Scientist: The target is a phosphoribosyltransferase domain-containing protein from the Parcubacteria group.

Target sequence: MLEDFLTLLFPEHCIGCNKTGSALCAICERSITVKAHALGTTVATLFDYQNPLVKRALWALKYHRKRSLGKYFGIALYREFFKSVAQGNTRPKEAIVLVPVPSGKRALRLRGYNHSGVIAAAIVQAAKADGLVLELEANMLFKKRENEQQVEARTKTKRSENVAHVFGVRTGERIAGKTVVLVDDVITTGATIAEAKRALSEWKPRRILTVAVAH

Starting minibinder: DRLLRRMRFYLREMRRLDDYLRRAIFNPDIGPDELERIYRDHDRQWDRYVREIRRILREFERERR

In silico complex, binder last:
């Protein structure tokens, strides 16, 4: 209700050319070159983070809550990494479960906004349109409170790792024996993904893969 | 009346925020780190103004009871 009213008063403008009508118009969208990368055998990224439009779009999605950009990114990730599965060429026997990596400020996550969740939901919707059923566990992975993270960090050796156990898992039994695909916006060092994999591995998935919008 | 003036104030402030961010996006003198800070500050203030407008709307609803 209020959000719809505000959308009428503050219409979207393209982050590439400033034209009214969308957060990213078709012309500017087509100017973004896909630069798919494999980071080892389990991580794939779609765009170069140094591309200024990619940065702007990710910041608008993350900080300006432009959900249409999450839909764009989800459709793009689906086309690049999932569409061949829908066509039956490489379909695994086990179920595929998307798990978004929580990001952004704790206050936003507590109010239910997770931009990686928006991306993951868009992948599921694009797959459904092609007859591929993907499971979504939008809230399975969550960031723990800072005091809980600090307590766990103090029990770690200083040399063994520099990332606290920042993630908890809800309903983790739902991923046992399944292929898990972590969905994130940007991969930098991979430390966040490594911690997410650690947390999810306790629940015995068959494998854990990762897709992200940019690297 | 008084609630409507408060709502107009916040809507004007939101328009100023929206205009400022759009100018910053297309300003070549603003580097990537500064632009990210501007996005973050915008999100914080926008969220505050939306909360204030919701508060005003709840006050309208209470006056009808």
């Amino acid at each position: 209700m209020l959000e719809d009213f505000l959308t009428l008063l503050f219409p979207e403008h393209c982050i590439g050319c400033n034209k009214t009508g969308s957060a990213l118009c078709a012309i500017c969208e087509r100017s973004i070159t896909v630069k798919a990368h494999a980071l080892g055998t389990t991580v794939a990224t779609l765009f170069d983070y140094q591309n200024p439009l990619v940065k702007r779009a990710l910041w608008a999605l993350k900080y300006h809550r432009k959900r249409s950009l999450g839909k764009y990114f989800g459709i793009a990730l689906y086309r690049e990494f999932f569409k061949s599965v829908a066509q039956g060429n490489t379909r695994p026997k086990e179920a595929i479960v998307l798990v978004p990596v929580p990001s952004g400020k704790r206050a936003l996550r507590l109010r239910g906004y997770n931009h990686s969740g928006v991306i993951a939901a868009a992948i599921v919707q694009a797959a459904k349109a092609d007859g591929l059923v993907l499971e979504l566990e939008a809230n399975m992975l969550f960031k723990k409170r800072e005091n809980e993270q600090q307590v766990e960090a103090r029990t770690k050796t200083k040399r063994s790792e520099n990332v606290a156990h920042v993630f908890g898992v809800r309903t983790g039994e739902r991923i046992a024996g399944k292929t898990v695909v972590l969905v994130d916006d940007v991969i930098t060092t991979g430390a966040t993904i490594a911690e997410a994999k650690r947390a999810l591995s306790e629940w015995k998935p068959r494998r854990i893969l990762t897709v992200a919008v940019a690297h | 009346d008084r609630l409507l003036r408060r709502m107009r104030f916040y809507l004007r402030e939101m328009r100023r925020l929206d205009d400022y961010l759009r100018r910053a996006i297309f300003n070549p003198d603003i580097g990537p780190d500064e632009l990210e800070r501007i996005y973050r500050d915008h999100d914080r203030q926008w969220d505050r103004y939306v909360r204030e407008i919701r508060r005003i709307l709840r006050e309208f609803e209470r006056e009808r009871r």

Colleague: All the structures and binding outcomes here are computed predictions, not measurements.

Scientist: What happens with phenylalanine in place of Leu35 and tryptophan in place of Arg54, in the binder's second helix?

Colleague: That variant is predicted to bind worse. Leu35 rests against the target's Trp59, which phenylalanine only grazes. Tryptophan keeps Arg54's contact with target Leu2 but cannot form its salt bridge to Glu3. Either could matter.

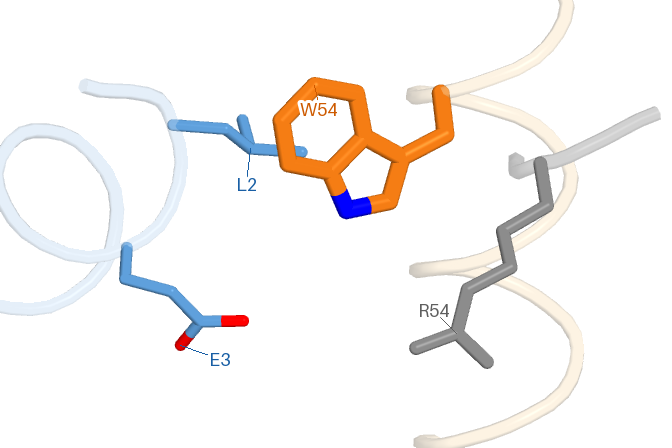
Tryptophan in place of Arg54 near Leu2 and Glu3, with the old side chain gray, the new orange and target residues blue. Dashes in these pictures mark polar contacts in a single prediction; the discussion ignores those that don't recur across predictions.

Scientist: And lysine in place of Met14, in the first helix, with arginine in place of Trp46, in the second?

Colleague: A large predicted loss, with no reliable placement of the binder. Both original residues lie against the target's Phe10, and Met14 also meets Leu6. Charges probably suit that hydrophobic patch poorly.

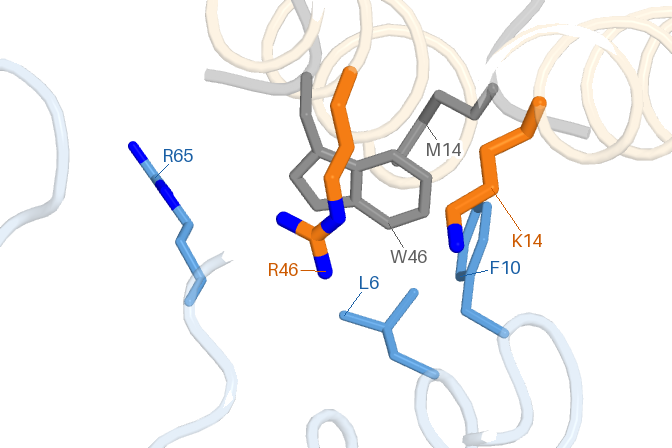
Lysine in place of Met14 and arginine in place of Trp46, near target Leu6 and Phe10.

Scientist: What about glutamine in place of Glu36 and phenylalanine in place of Asp43, both in the second helix?

Colleague: The modelled interface holds level. Glutamine still touches target Trp59 and Tyr63 but loses the hydrogen bond to Tyr63. Phenylalanine trades a salt bridge with target Arg65 for packing against Arg65, Leu110 and Arg111, which may compensate.

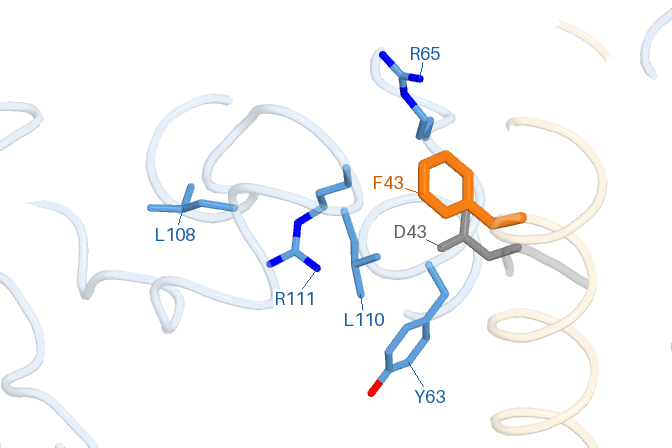
Phenylalanine in place of Asp43, near target Tyr63, Arg65, Leu110 and Arg111.

Scientist: Suppose we take glutamate in place of Leu35 and tyrosine in place of Arg54.

Colleague: That underperforms in silico. Glutamate stays on the target's Trp59 and pairs with Arg56, but tyrosine loses the Glu3 salt bridge, retaining only Leu2. The new charge pair apparently doesn't offset the cost.

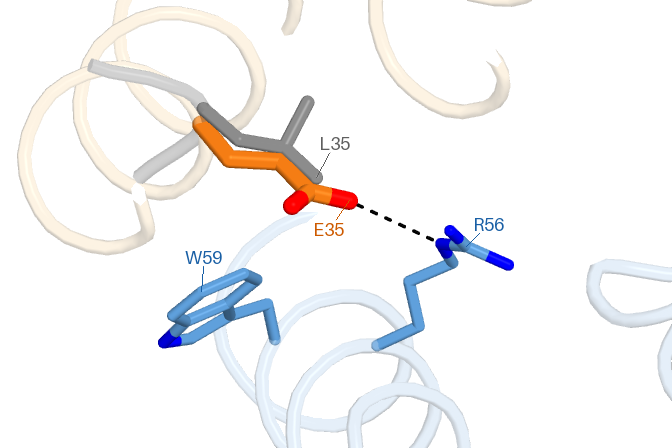
Glutamate in place of Leu35, near target Arg56 and Trp59.

Scientist: Methionine in place of Arg22, leucine in place of Phe26 and glutamate in place of Leu57?

Colleague: The modelled interface deteriorates sharply, and no dependable binding arrangement emerges. In the first helix, Arg22 meets target His13 and Phe26 covers the loop from Ile15 to Asn18; in the second, Leu57 touches target Leu2. All these contacts are disturbed together, so the blame can't be assigned.

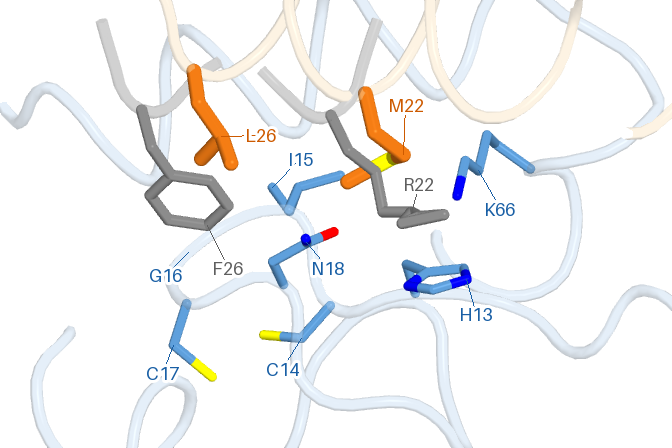
Leucine in place of Phe26 and methionine in place of Arg22, beside target His13 through Asn18.

Scientist: How about tyrosine in place of Asp18, in the first helix, and isoleucine in place of Arg51, in the second?

Colleague: A predicted gain, and this becomes the working design. Asp18 hardly reaches the target's Phe10. Tyrosine lies against Phe10, Pro11 and His13, hydrogen bonding to His13 and the Pro11 backbone. Position 51 has no steady contact either way, so tyrosine is the likelier contributor, though it isn't tested alone.

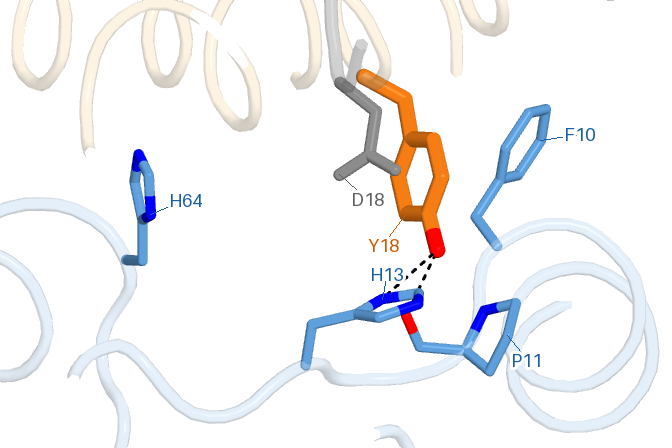
Tyrosine in place of Asp18, near target Phe10, Pro11 and His13.

Scientist: Next, lysine in place of Arg40 and glycine in place of Asp43, in the second helix?

Colleague: The modelled interface improves, and both join the working design. Lysine preserves contact with target Tyr63. Glycine only brushes Tyr63 and His64, giving up the salt bridge that Asp43 now makes with target Arg111. The binder's Tyr39 gains contact with target Arg56, but the contacts don't really explain the improvement.

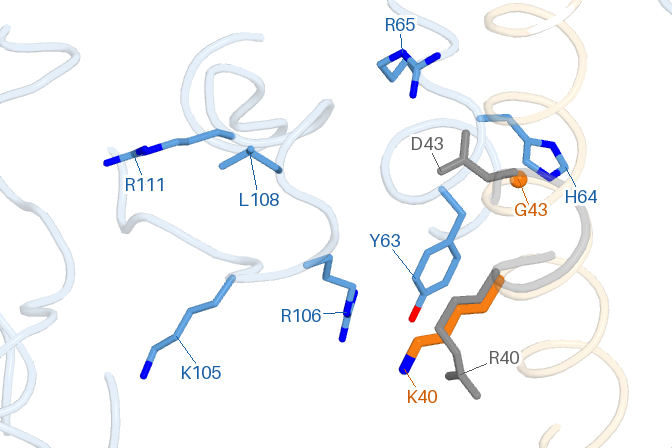
Glycine in place of Asp43 and lysine in place of Arg40, near target Tyr63, His64 and Arg111.

Scientist: Glutamate in place of Ile25, in the first helix, with phenylalanine in place of His42, in the second?

Colleague: Predicted binding is essentially unchanged. Glutamate keeps the backbone hydrogen bond to target Arg56 but loses the packing there. Phenylalanine stays against target His64 without histidine's hydrogen bond. Neither lost interaction seems essential.

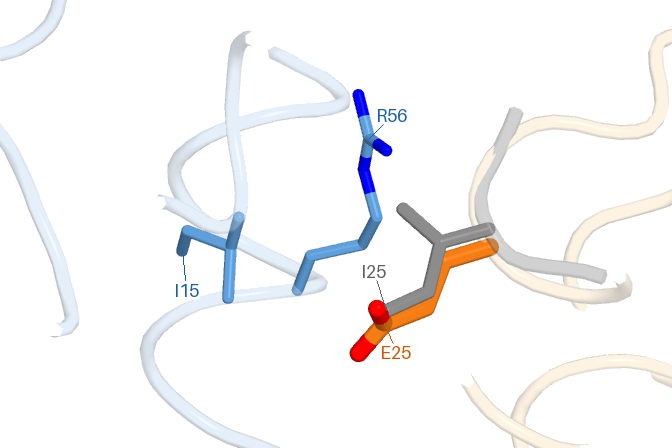
Glutamate in place of Ile25, near target Ile15 and Arg56.

Scientist: What of histidine in place of Phe26 and leucine in place of Ile53?

Colleague: It performs about the same in silico. In the second helix, leucine touches target Leu2 as isoleucine does. Histidine keeps only Asn18 of the target loop, and the binder's Tyr18 loses target His13. The contacts leave it unclear why this costs so little.

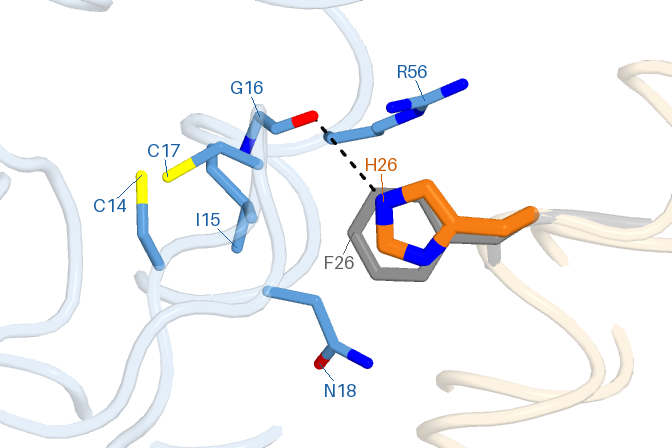
Histidine in place of Phe26, beside target Cys14 through Asn18.

Scientist: And phenylalanine in place of Ile25 with leucine in place of Lys40?

Colleague: That is predicted to bind far worse. Phenylalanine reaches target Ile15, Arg56, Trp59, Ala60 and His64, but the backbone hydrogen bond to Arg56 disappears, and the binder's Phe26 loses target Gly16 and Cys17. Leucine leaves target Tyr63 for Leu110. The bulky ring may wedge the binder out of position despite touching more.

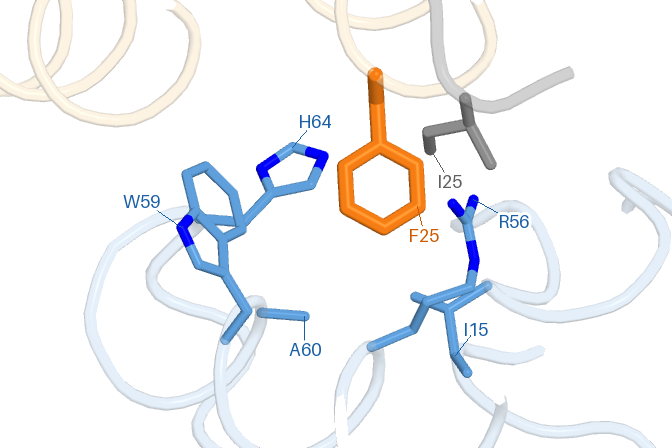
Phenylalanine in place of Ile25, among target Ile15, Arg56, Trp59, Ala60 and His64.

Scientist: Threonine in place of Ile25, aspartate in place of Pro32 and leucine in place of Ile53?

Colleague: This variant outperforms the working design in silico, so all three carry forward. Threonine, branched like isoleucine, keeps the packing and backbone hydrogen bond with target Arg56. Leucine stays on target Leu2. In the second helix, aspartate adds a salt bridge to target Lys55, which proline merely touches. That pairing plausibly helps, though it isn't isolated.

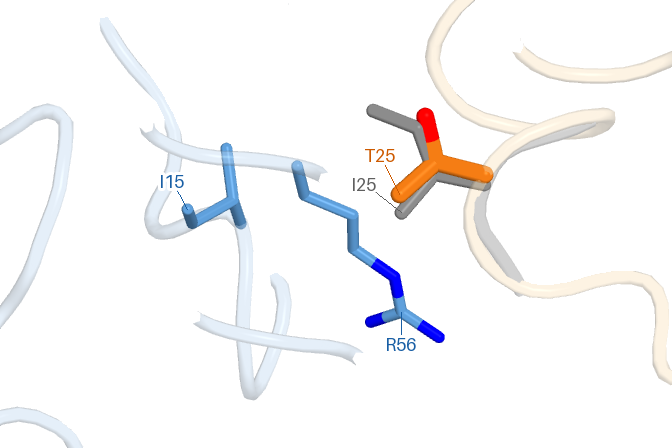
Threonine in place of Ile25, near target Ile15 and Arg56.

Scientist: Then tyrosine in place of Phe26 and valine in place of Asp32?

Colleague: The predicted loss is large. Valine abandons the salt bridge with target Lys55 and touches Trp59. Tyrosine hydrogen bonds to the backbone of target His13 and Cys14 but leaves Gly16 and Cys17. The lost charge pair, the shifted ring or both could be responsible.

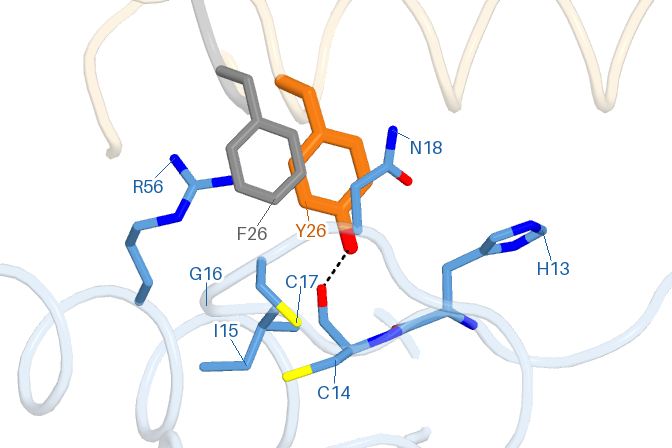
Tyrosine in place of Phe26, beside target His13 through Asn18.

Scientist: In the first helix, tryptophan in place of Tyr18, proline in place of Arg22 and histidine in place of Phe26?

Colleague: The prediction hardly moves. Tryptophan retains tyrosine's packing and its hydrogen bond to the target's Pro11 backbone, though not to His13. Proline touches target His13 and Asn18 without arginine's hydrogen bonds. Histidine swaps the loop packing for a hydrogen bond to the target's Gly16 backbone. This loop seems to accept different partners.

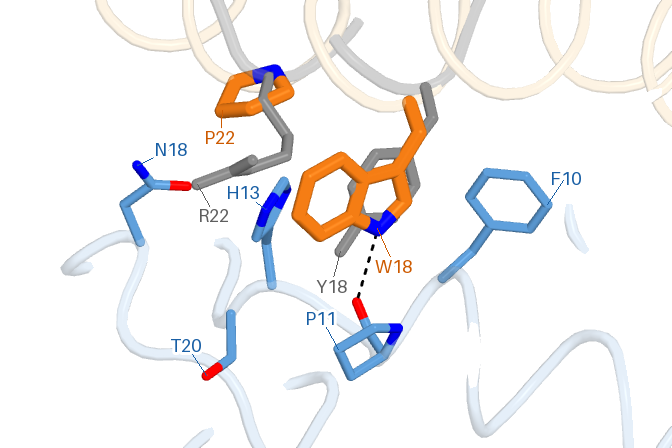
Tryptophan in place of Tyr18 and proline in place of Arg22, near target Phe10, Pro11, His13 and Asn18.

Scientist: What about arginine in place of Tyr39 and tyrosine in place of Val50, in the second helix?

Colleague: Here the modelled interface deteriorates. Arginine keeps target Trp59 and His64 but loses Ala60, and may be uncomfortable near so many basic residues. Tyrosine presses on target Leu2, Glu3 and Leu6, which valine scarcely reaches, while the binder's Arg54 loses its Glu3 salt bridge.

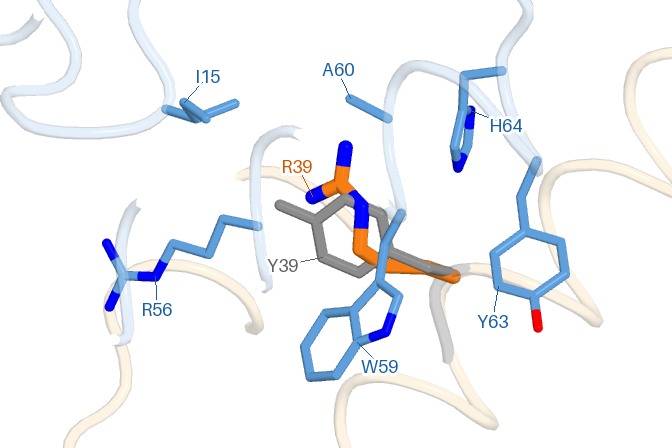
Arginine in place of Tyr39, near target Trp59, Ala60 and His64.

Scientist: Alanine in place of Phe26, tyrosine in place of Gly43 and isoleucine in place of Arg54?

Colleague: It underperforms badly in silico. Alanine leaves the target loop nearly uncovered, and the binder's Thr25 loses target Arg56. Isoleucine trades the Glu3 salt bridge for contact with target Leu2. Tyrosine adds packing around target Tyr63 and a hydrogen bond to Arg65, apparently without making up for those losses.

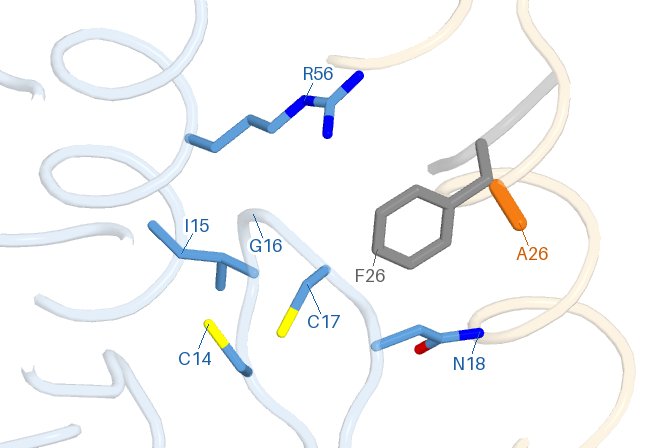
Alanine in place of Phe26, beside target Ile15 through Asn18 and Arg56.

Scientist: Which design comes out best overall?

Colleague: The working design with Tyr18, Thr25, Asp32, Lys40, Gly43, Ile51 and Leu53, which is predicted to bind far better than the start.

Its sequence: DRLLRRMRFYLREMRRLYDYLRRATFNPDIGDDELERIYKDHGRQWDRYVIELRRILREFERERR

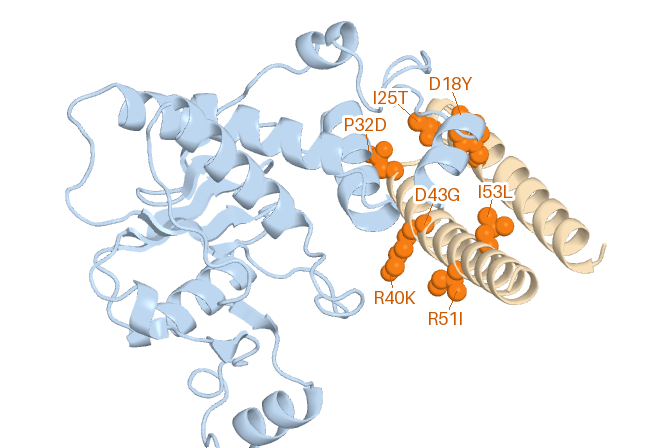
The final complex, with the target pale blue, the binder pale orange and side chains that differ from the start as orange spheres.

Scientist: So what does this target want from a binder?

Colleague: The predictions favor hydrophobic cover for its Leu2, Leu6 and Phe10, supplied by the binder's Met14, Trp46, Leu53 and Leu57. Along the target loop, they favor an aromatic hydrogen-bond donor at binder position 18 and phenylalanine at 26, where histidine is tolerated. Binder Leu35, Glu36 and Tyr39 cover the target surface around Trp59, while a modest side chain at 25 sits beside target Arg56.

Charge pairing is favored too: binder Asp32 with target Lys55, and binder Arg54 with target Glu3. Every variant that loses either pair is predicted to bind worse.

Since replacements always come in groups, the warnings are inferences: avoid charges on the Phe10 patch, a bulky ring at binder position 25, a tiny side chain at 26, and added bulk that displaces an existing salt bridge.